# Design review: an antibody Fv against a Rhodobacterales DUF465 domain-containing protein

Target, the DUF465 domain-containing protein: MLTLDATSGKSTKPVKSSENMTKNDVLRVKLEVLKREHRDLDDAIAALQEKPAPDPLTVRRLKKQKLSLKDRISVLEDQLTPDIIA

Starting Fv: VH: QVQLVESGGGVVRPGRSLRLSCAASGFTFSNYDMNWVRQAPGKGLEWVAYIDIDGSNKYYRDSVKGRFTISRDDSKNTLYLQMNSLRTEDTAVYYCARDPLGYEDGKLIPSDGGVWGLGTTVTVSS VL: DIVMTQSPLSLSVTPGEPASISCRSSQSLEEAPGVSYLDWYLQKPGHSPQLLIYLEFIRASGVPDRFSGSGSGTEYTLKISRVEAEDVGVYYCMQNRDGRRTFGQGTKLEIK

Co-folded model of the target and the binder:
């Protein structure tokens, strides 16, 4: 969380922009996107495996992508957890 | 449909002024930082100016600083570029471009994709 | 200003084959591990640019998973695992480290 409401100018809403974007703001956005992609990939793999003759090359490619996403998510979460208490 | 539409381009002589407008629709304009980017004929992309969501921070490429002014009117969902003292090297297609990241209730949110207009052509010639 | 240098400037690829485009910055774009301010854009022939990748490796919505970004410090790479006909156009990297955005020169990708 970069900034709270400023006392100057009487604004009650925090203003965030690329100028005020913190490392933690960036990490949270990246995690949100990667976790959504991981869930979508899970659903796609499950749907393919329910078919009578699933394409094994496609399933293997998607599972590899899912593992890569999980690794990236873990790295980012490690950077966020000790210093960020919401 | 998320959309940006530029207008105000034209043919002018060196030393004259133009004002470009960019009308936004289909998204909450006030949640996004905005840019002007230009592309001279047959050339690459060149960033021109930036304005943040409340207008308190503005940046310009050095070659236009002091001549161009970026501004926004969130009540009209419109971005502007006032171009004074135009030079032949300012000849380009000018794009209005939304920043990739947005802000909602003070929180950064992921992009739905880049949003660029179709551009408006500015030709500065004698 | 941070100078962005792309290589190659032109690339001709057989459909189905991989492609790789490099972008080097004159200063580090990395604030911390996993936090680099580097975007990738594609401009298809006759069209406005479109966002592919932001914040180094995050794909924009609707961008196929055959596109991936990587890198750190001053060196960044866009990879296309299997080039398709619709991938033709000019690719640009852009940095947003210090508020004064700069683009690379562009890399033109063609189908062989």

The site spans a polar loop (P14 to M21), the helix that follows it (K23 to L34) and a later helical stretch (L69 to Q79). The helices mix aliphatic side chains with charged ones.

Binder residues carry H: or L: for the heavy or light chain, and target residues have no prefix. Numbering is sequential along each chain. All structures and binding effects here come from computation, not measurement. The starting Fv, which is the first lead, has no reliable pose on the target.

## Design 1

H:Y103D + L:E56D changes CDR-H3 and CDR-L2, at positions whose original contacts are unknown. The predicted verdict is a roughly equivalent binder, so the starting Fv remains the current lead. H:D103 forms a salt bridge with K63, to no evident benefit, and L:D56 finds no consistent partner.

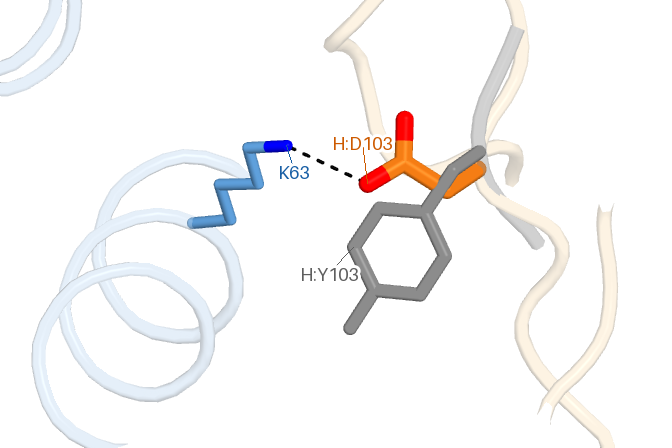
H:Y103D near K63, overlaid on the new pose, with the old side chain gray, the new one orange and the target blue. Here and below, any dashes link polar atoms that lie close in one sampled model; the discussion ignores those that don't recur across predictions.

## Design 2

H:N57S + H:Y103R + L:V35F + L:F57L alters four CDRs, again with no known contacts to start from. In this binder, the combination reduces predicted binding and is dropped. The variant cannot be placed reliably either, so contacts offer no explanation.

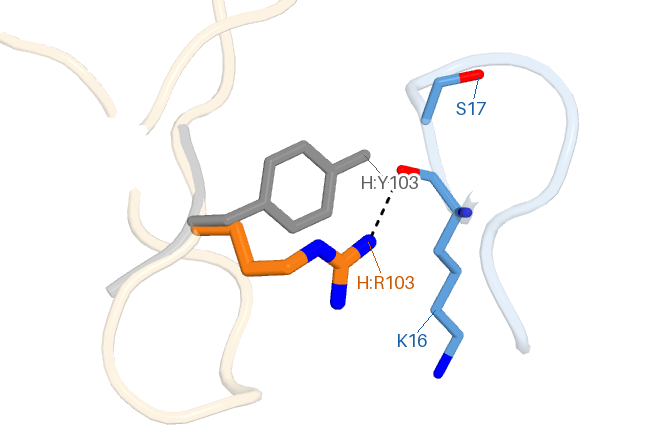
H:Y103R near K16 and S17, overlaid on the new pose.

## Design 3

L:V35L + L:F57M + L:G99S changes one residue in each light-chain CDR of the unplaced starting Fv. According to the prediction, it makes the binder better at holding the target, and it becomes the current lead.

A pose emerges: L:L35 rests against V26 and L27, L:M57 lies against K30, L34 and R72, and L:S99 grazes E19. The longer leucine and flexible methionine probably suit the nonpolar helix surface, though their contributions cannot be separated.

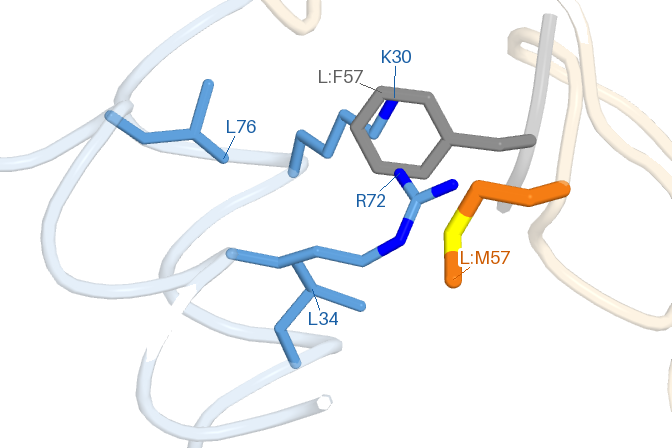
L:F57M with K30, L34, R72 and L76.

## Design 4

H:L101W + H:Y103F replaces a leucine touching M21 and a tyrosine that lies along K16 and S17, hydrogen bonding to the backbone from K16 to S18. The pair leaves the modelled hold far looser than the current lead's and is discarded. No dependable pose remains. Phenylalanine lacks the hydrogen-bonding hydroxyl and tryptophan may be too bulky; either could be responsible.

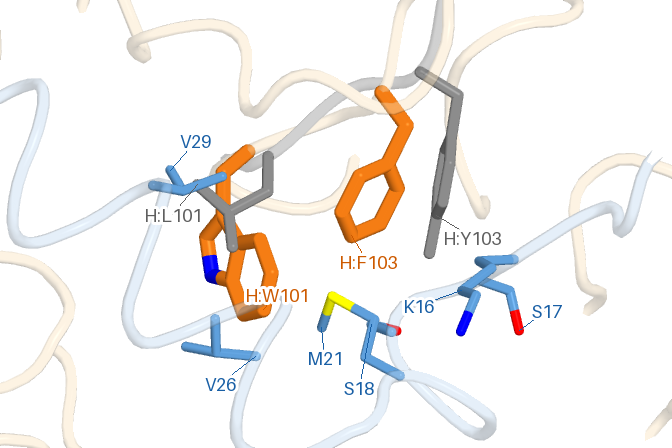
H:L101W + H:Y103F on the earlier pose, with K16 to S18, M21, V26 and V29.

## Design 5

H:Y103K + L:D98E replaces the same loop-binding tyrosine and an aspartate that brushes E19. The predicted verdict is a greatly improved binder, and both mutations carry forward.

In a shifted pose, H:K103 packs against M21, L:E98 has no stable contact, and H:L101 gains V29. Three loop contacts disappear: H:D33 with the S18 backbone, H:Y50 with E19 and H:D52 with S17. A better seat on the nonpolar surface may outweigh those losses, but the contacts do not fully explain so large a gain.

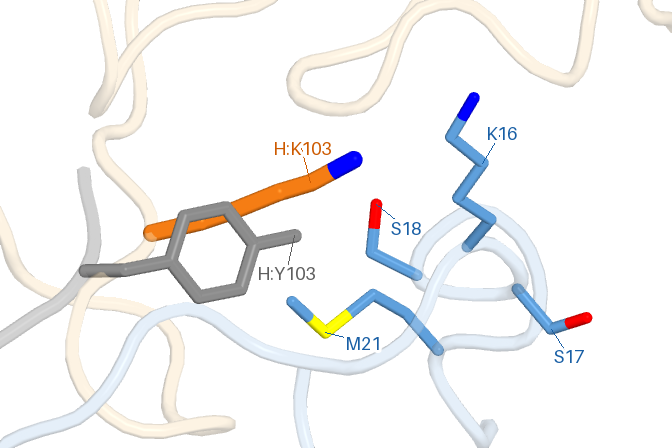
H:Y103K with K16, S17, S18 and M21.

## Design 6

H:D54N + L:M57F + L:S99G neutralizes an aspartate skimming K16 and S17 and restores two starting residues. L:M57 contacts K30, L34 and R72, while L:S99 has no steady partner. In this binder, the set reduces computed binding and is not kept.

The pose moves, L:F57 touches only L34, and the other two new residues make no lasting contact. A rigid ring probably follows the long K30 and R72 side chains less well than methionine.

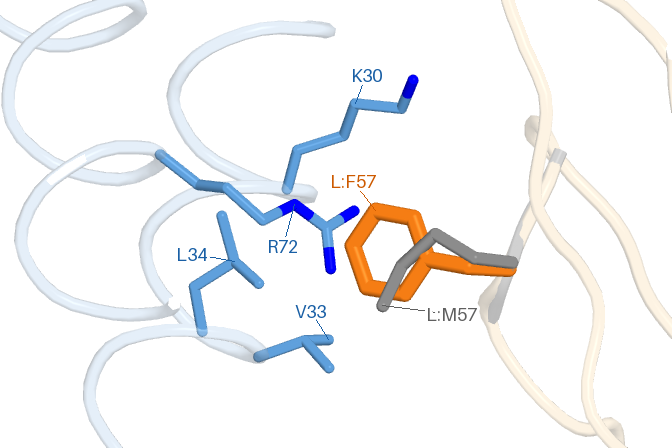
L:M57F with K30, V33, L34 and R72, overlaid on the new pose.

## Design 7

H:N57E + H:D105E + L:L35F changes an asparagine against E19, an aspartate with no regular contact and the leucine on V26 and L27. According to the prediction, the binder becomes much worse at holding the target, so the current lead stands. The pose is now uncertain. H:E57 may repel E19, and phenylalanine may fit poorly in the leucine's place.

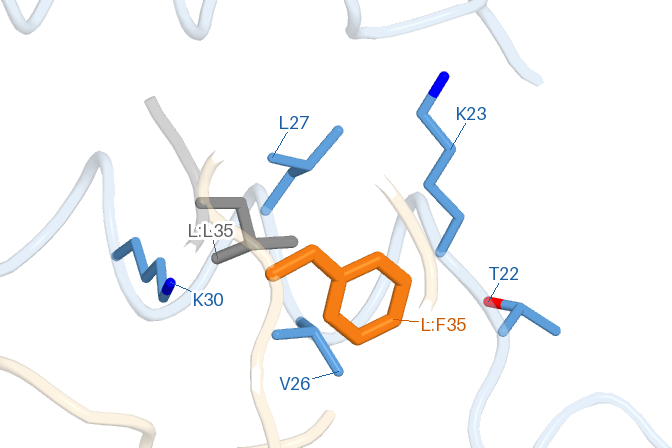
L:L35F with T22, K23, V26, L27 and K30.

## Design 8

H:D52E + L:Y37Q lengthens an aspartate lightly touching S18 and E19 and replaces a tyrosine resting on V26. It leaves the predicted hold far looser and is set aside. No pose can be trusted, but trading an aromatic ring for a polar amide plausibly costs packing against V26.

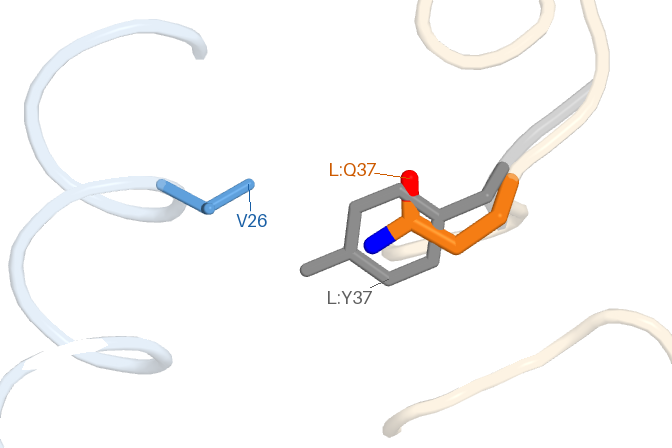
L:Y37Q beside V26.

## Design 9

L:L35D + L:S99K puts charges in place of the leucine covering V26 and L27 and a serine with no steady contact. The computed verdict is a severely impaired binder, and the current lead stays.

L:D35 keeps only V26, and L:K99 finds no partner. As the pose shifts, H:L101 and H:L108 lose V29, and L:P33 loses Q79. A carboxylate on this hydrophobic patch probably unsettles the wider interface.

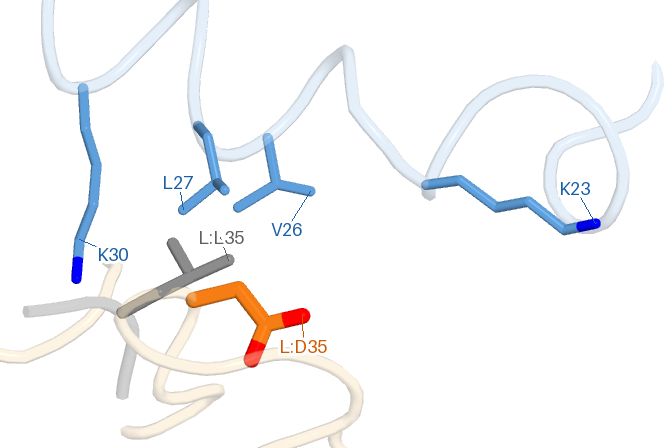
L:L35D with K23, V26, L27 and K30.

## Design 10

H:G106K + L:A32G + L:G34D + L:E56R involves three contact residues: L:A32 lies against K23, the L:G34 backbone hydrogen bonds to K30, and L:E56 forms salt bridges with K30 and R72. H:G106 has no stable partner. In this binder, the set sharply reduces predicted binding and is dropped.

The variant has no reliable placement. Charge reversal beside K30 and R72 is a likely cause, although moving glycines around may also reshape the loops.

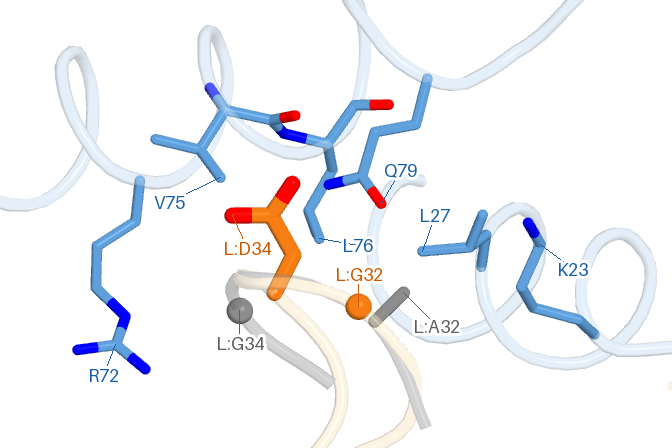
L:A32G + L:G34D on the earlier pose, with K23, L27, R72, V75, L76 and Q79.

## Design 11

H:L108K + L:L35W + L:L55Q replaces three leucines. H:L108 contacts M21, D25, V26 and V29, and L:L35 covers V26 and L27. L:L55 touches V26 and K30, with a backbone hydrogen bond to K30. According to the prediction, the variant is far worse at holding the target, and it is not kept.

Its pose is unresolved. All three leucines meet V26, so two polar replacements and a bulky one probably break up a shared hydrophobic cluster.

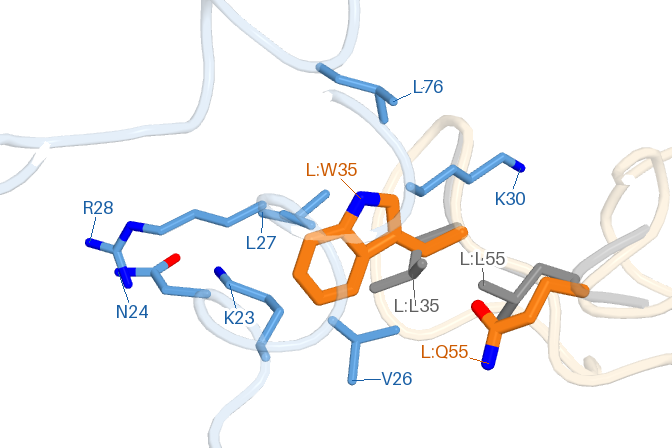
L:L35W + L:L55Q on the earlier pose, with target residues including V26, L27 and K30.

## Design 12

H:D54Y + H:N57R + L:M57W enlarges three side chains. H:D54 grazes K16 and S17, H:N57 meets E19, and L:M57 spans K30, L34 and R72. The mutations leave the expected hold much looser, and the current lead is unchanged. With no dependable pose the cause is unclear, though tryptophan may not fit where methionine does.

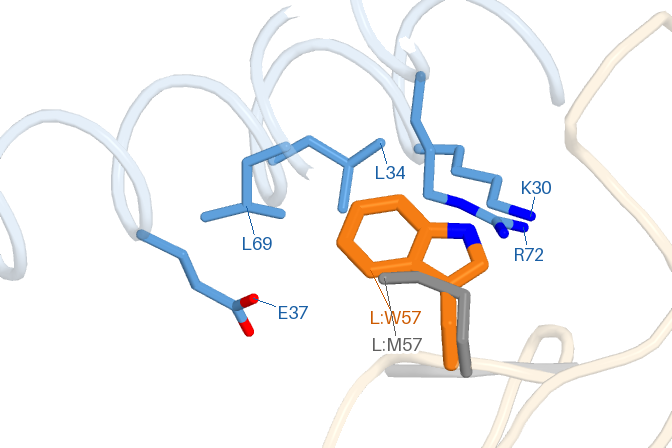
L:M57W on the earlier pose, with K30, L34, E37, L69 and R72.

## Design 13

H:D33R + H:K107I + L:S36D + L:R97L changes four residues whose only contact is a light touch of H:K107 on M21. The predicted verdict is an improved binder, which becomes the current lead.

The pose adjusts. H:R33 hydrogen bonds to the S17 backbone and lies against M21, while L:L97 pairs backbone to backbone with S17. H:I107 and L:D36 have no steady contacts. Elsewhere, H:Y59 reaches V15, H:K103 bonds to the N20 backbone and the L:N96 backbone bonds to S17, while H:L101 loses V29 and H:P110 loses E32. Closer engagement of the target loop probably explains the gain, which cannot be assigned to one mutation.

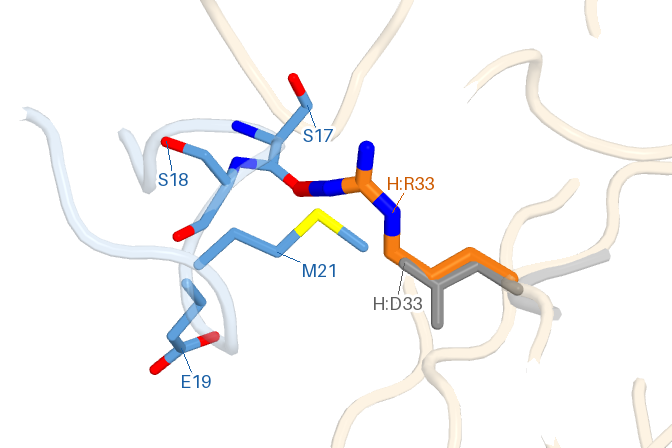
H:D33R with S17, S18, E19 and M21, overlaid on the new pose.

## Design 14

H:R33L + H:K58T + L:L35V + L:Y37V replaces the arginine on S17 and M21, a lysine with no stable contact, the leucine on V26 and L27, and the tyrosine on V26. In this binder, it greatly reduces modelled binding and is discarded. No credible pose remains. Leucine cannot supply arginine's side-chain hydrogen bond, and the valines may be too short to cover V26.

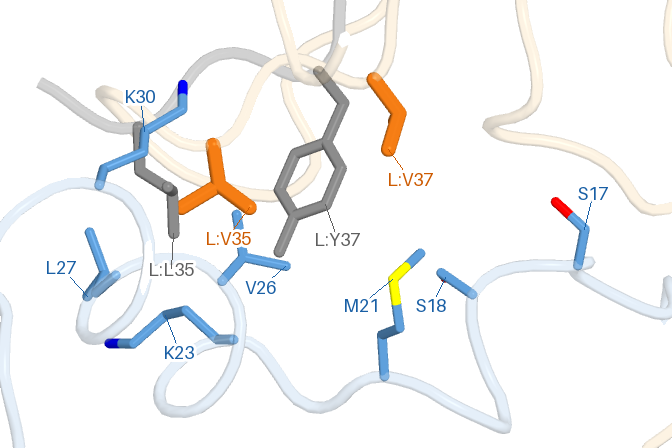
L:L35V + L:Y37V with target residues including M21, K23, V26 and L27.

## Design 15

H:K103F + L:L55R + L:R101K changes the lysine bonded to the N20 backbone, the leucine on V26 and K30, and an arginine brushing S17. According to the prediction, the binder holds the target far less well, so the current lead stays. The placement is uncertain, but phenylalanine cannot keep the bond to N20, and L:R55 may be repelled by K30.

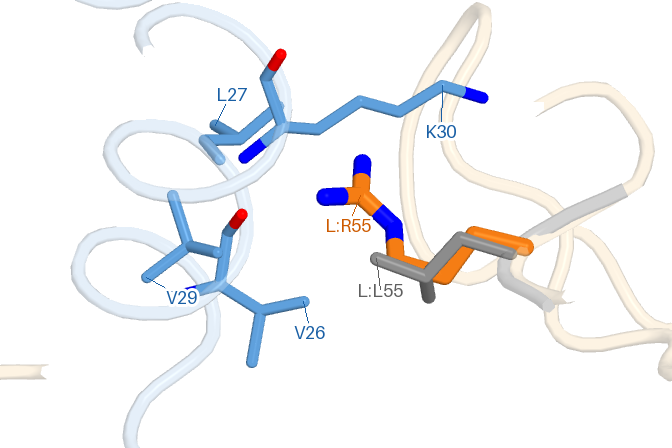
L:L55R on the earlier pose, with V26, L27, V29 and K30.

## Design 16

H:R33Y + H:I109M + L:A32E replaces the arginine on S17 and M21, an isoleucine grazing V29 and an alanine skimming K23 and Q79. It leaves the computed hold far looser and is set aside. There is no reliable pose to inspect. Losing arginine's grip on the loop is one plausible cause.

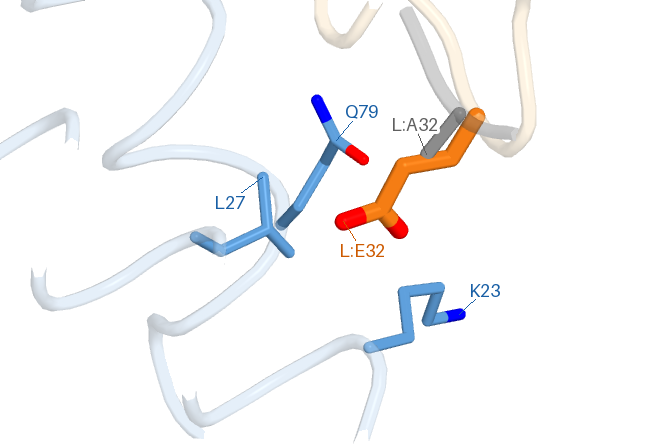
L:A32E on the earlier pose, with K23, L27 and Q79.

## Design 17

L:A32E + L:E56Y changes the same alanine near K23 and Q79, along with the glutamate bridging K30 and R72. The predicted verdict is a strongly impaired binder, and neither mutation is kept. The pose is unresolved. Tyrosine cannot form those salt bridges, and a new glutamate near K23 appears not to compensate and may itself do harm.

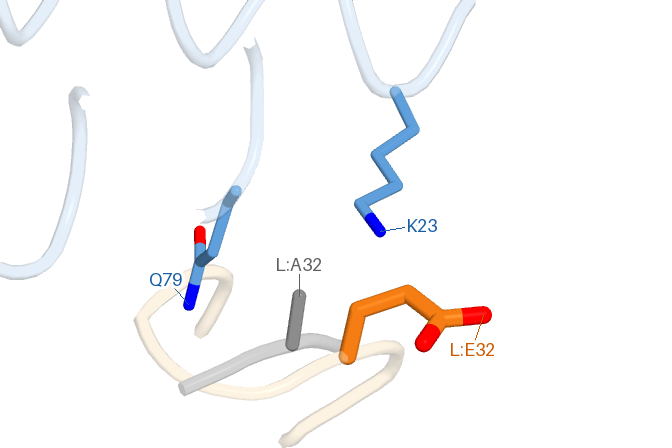
L:A32E with K23 and Q79.

## The resulting Fv

Design 13 is the best overall, with this sequence: VH: QVQLVESGGGVVRPGRSLRLSCAASGFTFSNYRMNWVRQAPGKGLEWVAYIDIDGSNKYYRDSVKGRFTISRDDSKNTLYLQMNSLRTEDTAVYYCARDPLGKEDGILIPSDGGVWGLGTTVTVSS VL: DIVMTQSPLSLSVTPGEPASISCRSSQSLEEAPGLDYLDWYLQKPGHSPQLLIYLEMIRASGVPDRFSGSGSGTEYTLKISRVEAEDVGVYYCMQNLESRRTFGQGTKLEIK

It carries H:D33R + H:Y103K + H:K107I + L:V35L + L:S36D + L:F57M + L:R97L + L:D98E + L:G99S, accumulated from designs 3, 5 and 13. It is predicted to bind far better than the starting Fv, with moderate confidence in the modelled interface.

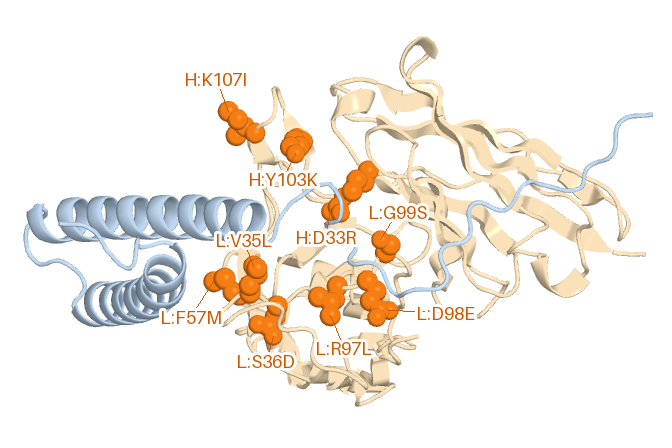
The whole final complex, with the target pale blue, the binder pale orange and side chains that differ from the start as orange spheres.

## What this target wants from a binder

Every design combines mutations, so preferences at single positions are inferences.

On the helices, the predictions favor closely fitted hydrophobic side chains. H:L108, L:L35, L:L55 and L:Y37 surround V26, and H:P110 and L:I58 extend the cover to V33. K30 and R72 are best served by an acid, L:E56, next to a flexible nonpolar residue, L:M57. The backbones of L:G34 and L:L55 add hydrogen bonds to K30.

On the loop, the predictions favor hydrogen bonds to the target's backbone. The long donors H:R33 and H:K103 reach S17 and N20, while L:L97 and L:S99 engage V15 to S17. Positive charge alone may not suffice, since the design with arginine at H:103 fares worse.

The predictions argue against charged or polar replacements around V26, and against smaller or aromatic residues at L:35. They also disfavor aromatic rings at L:57, phenylalanine at H:103, and giving up the glutamate at L:56 or the arginine at H:33.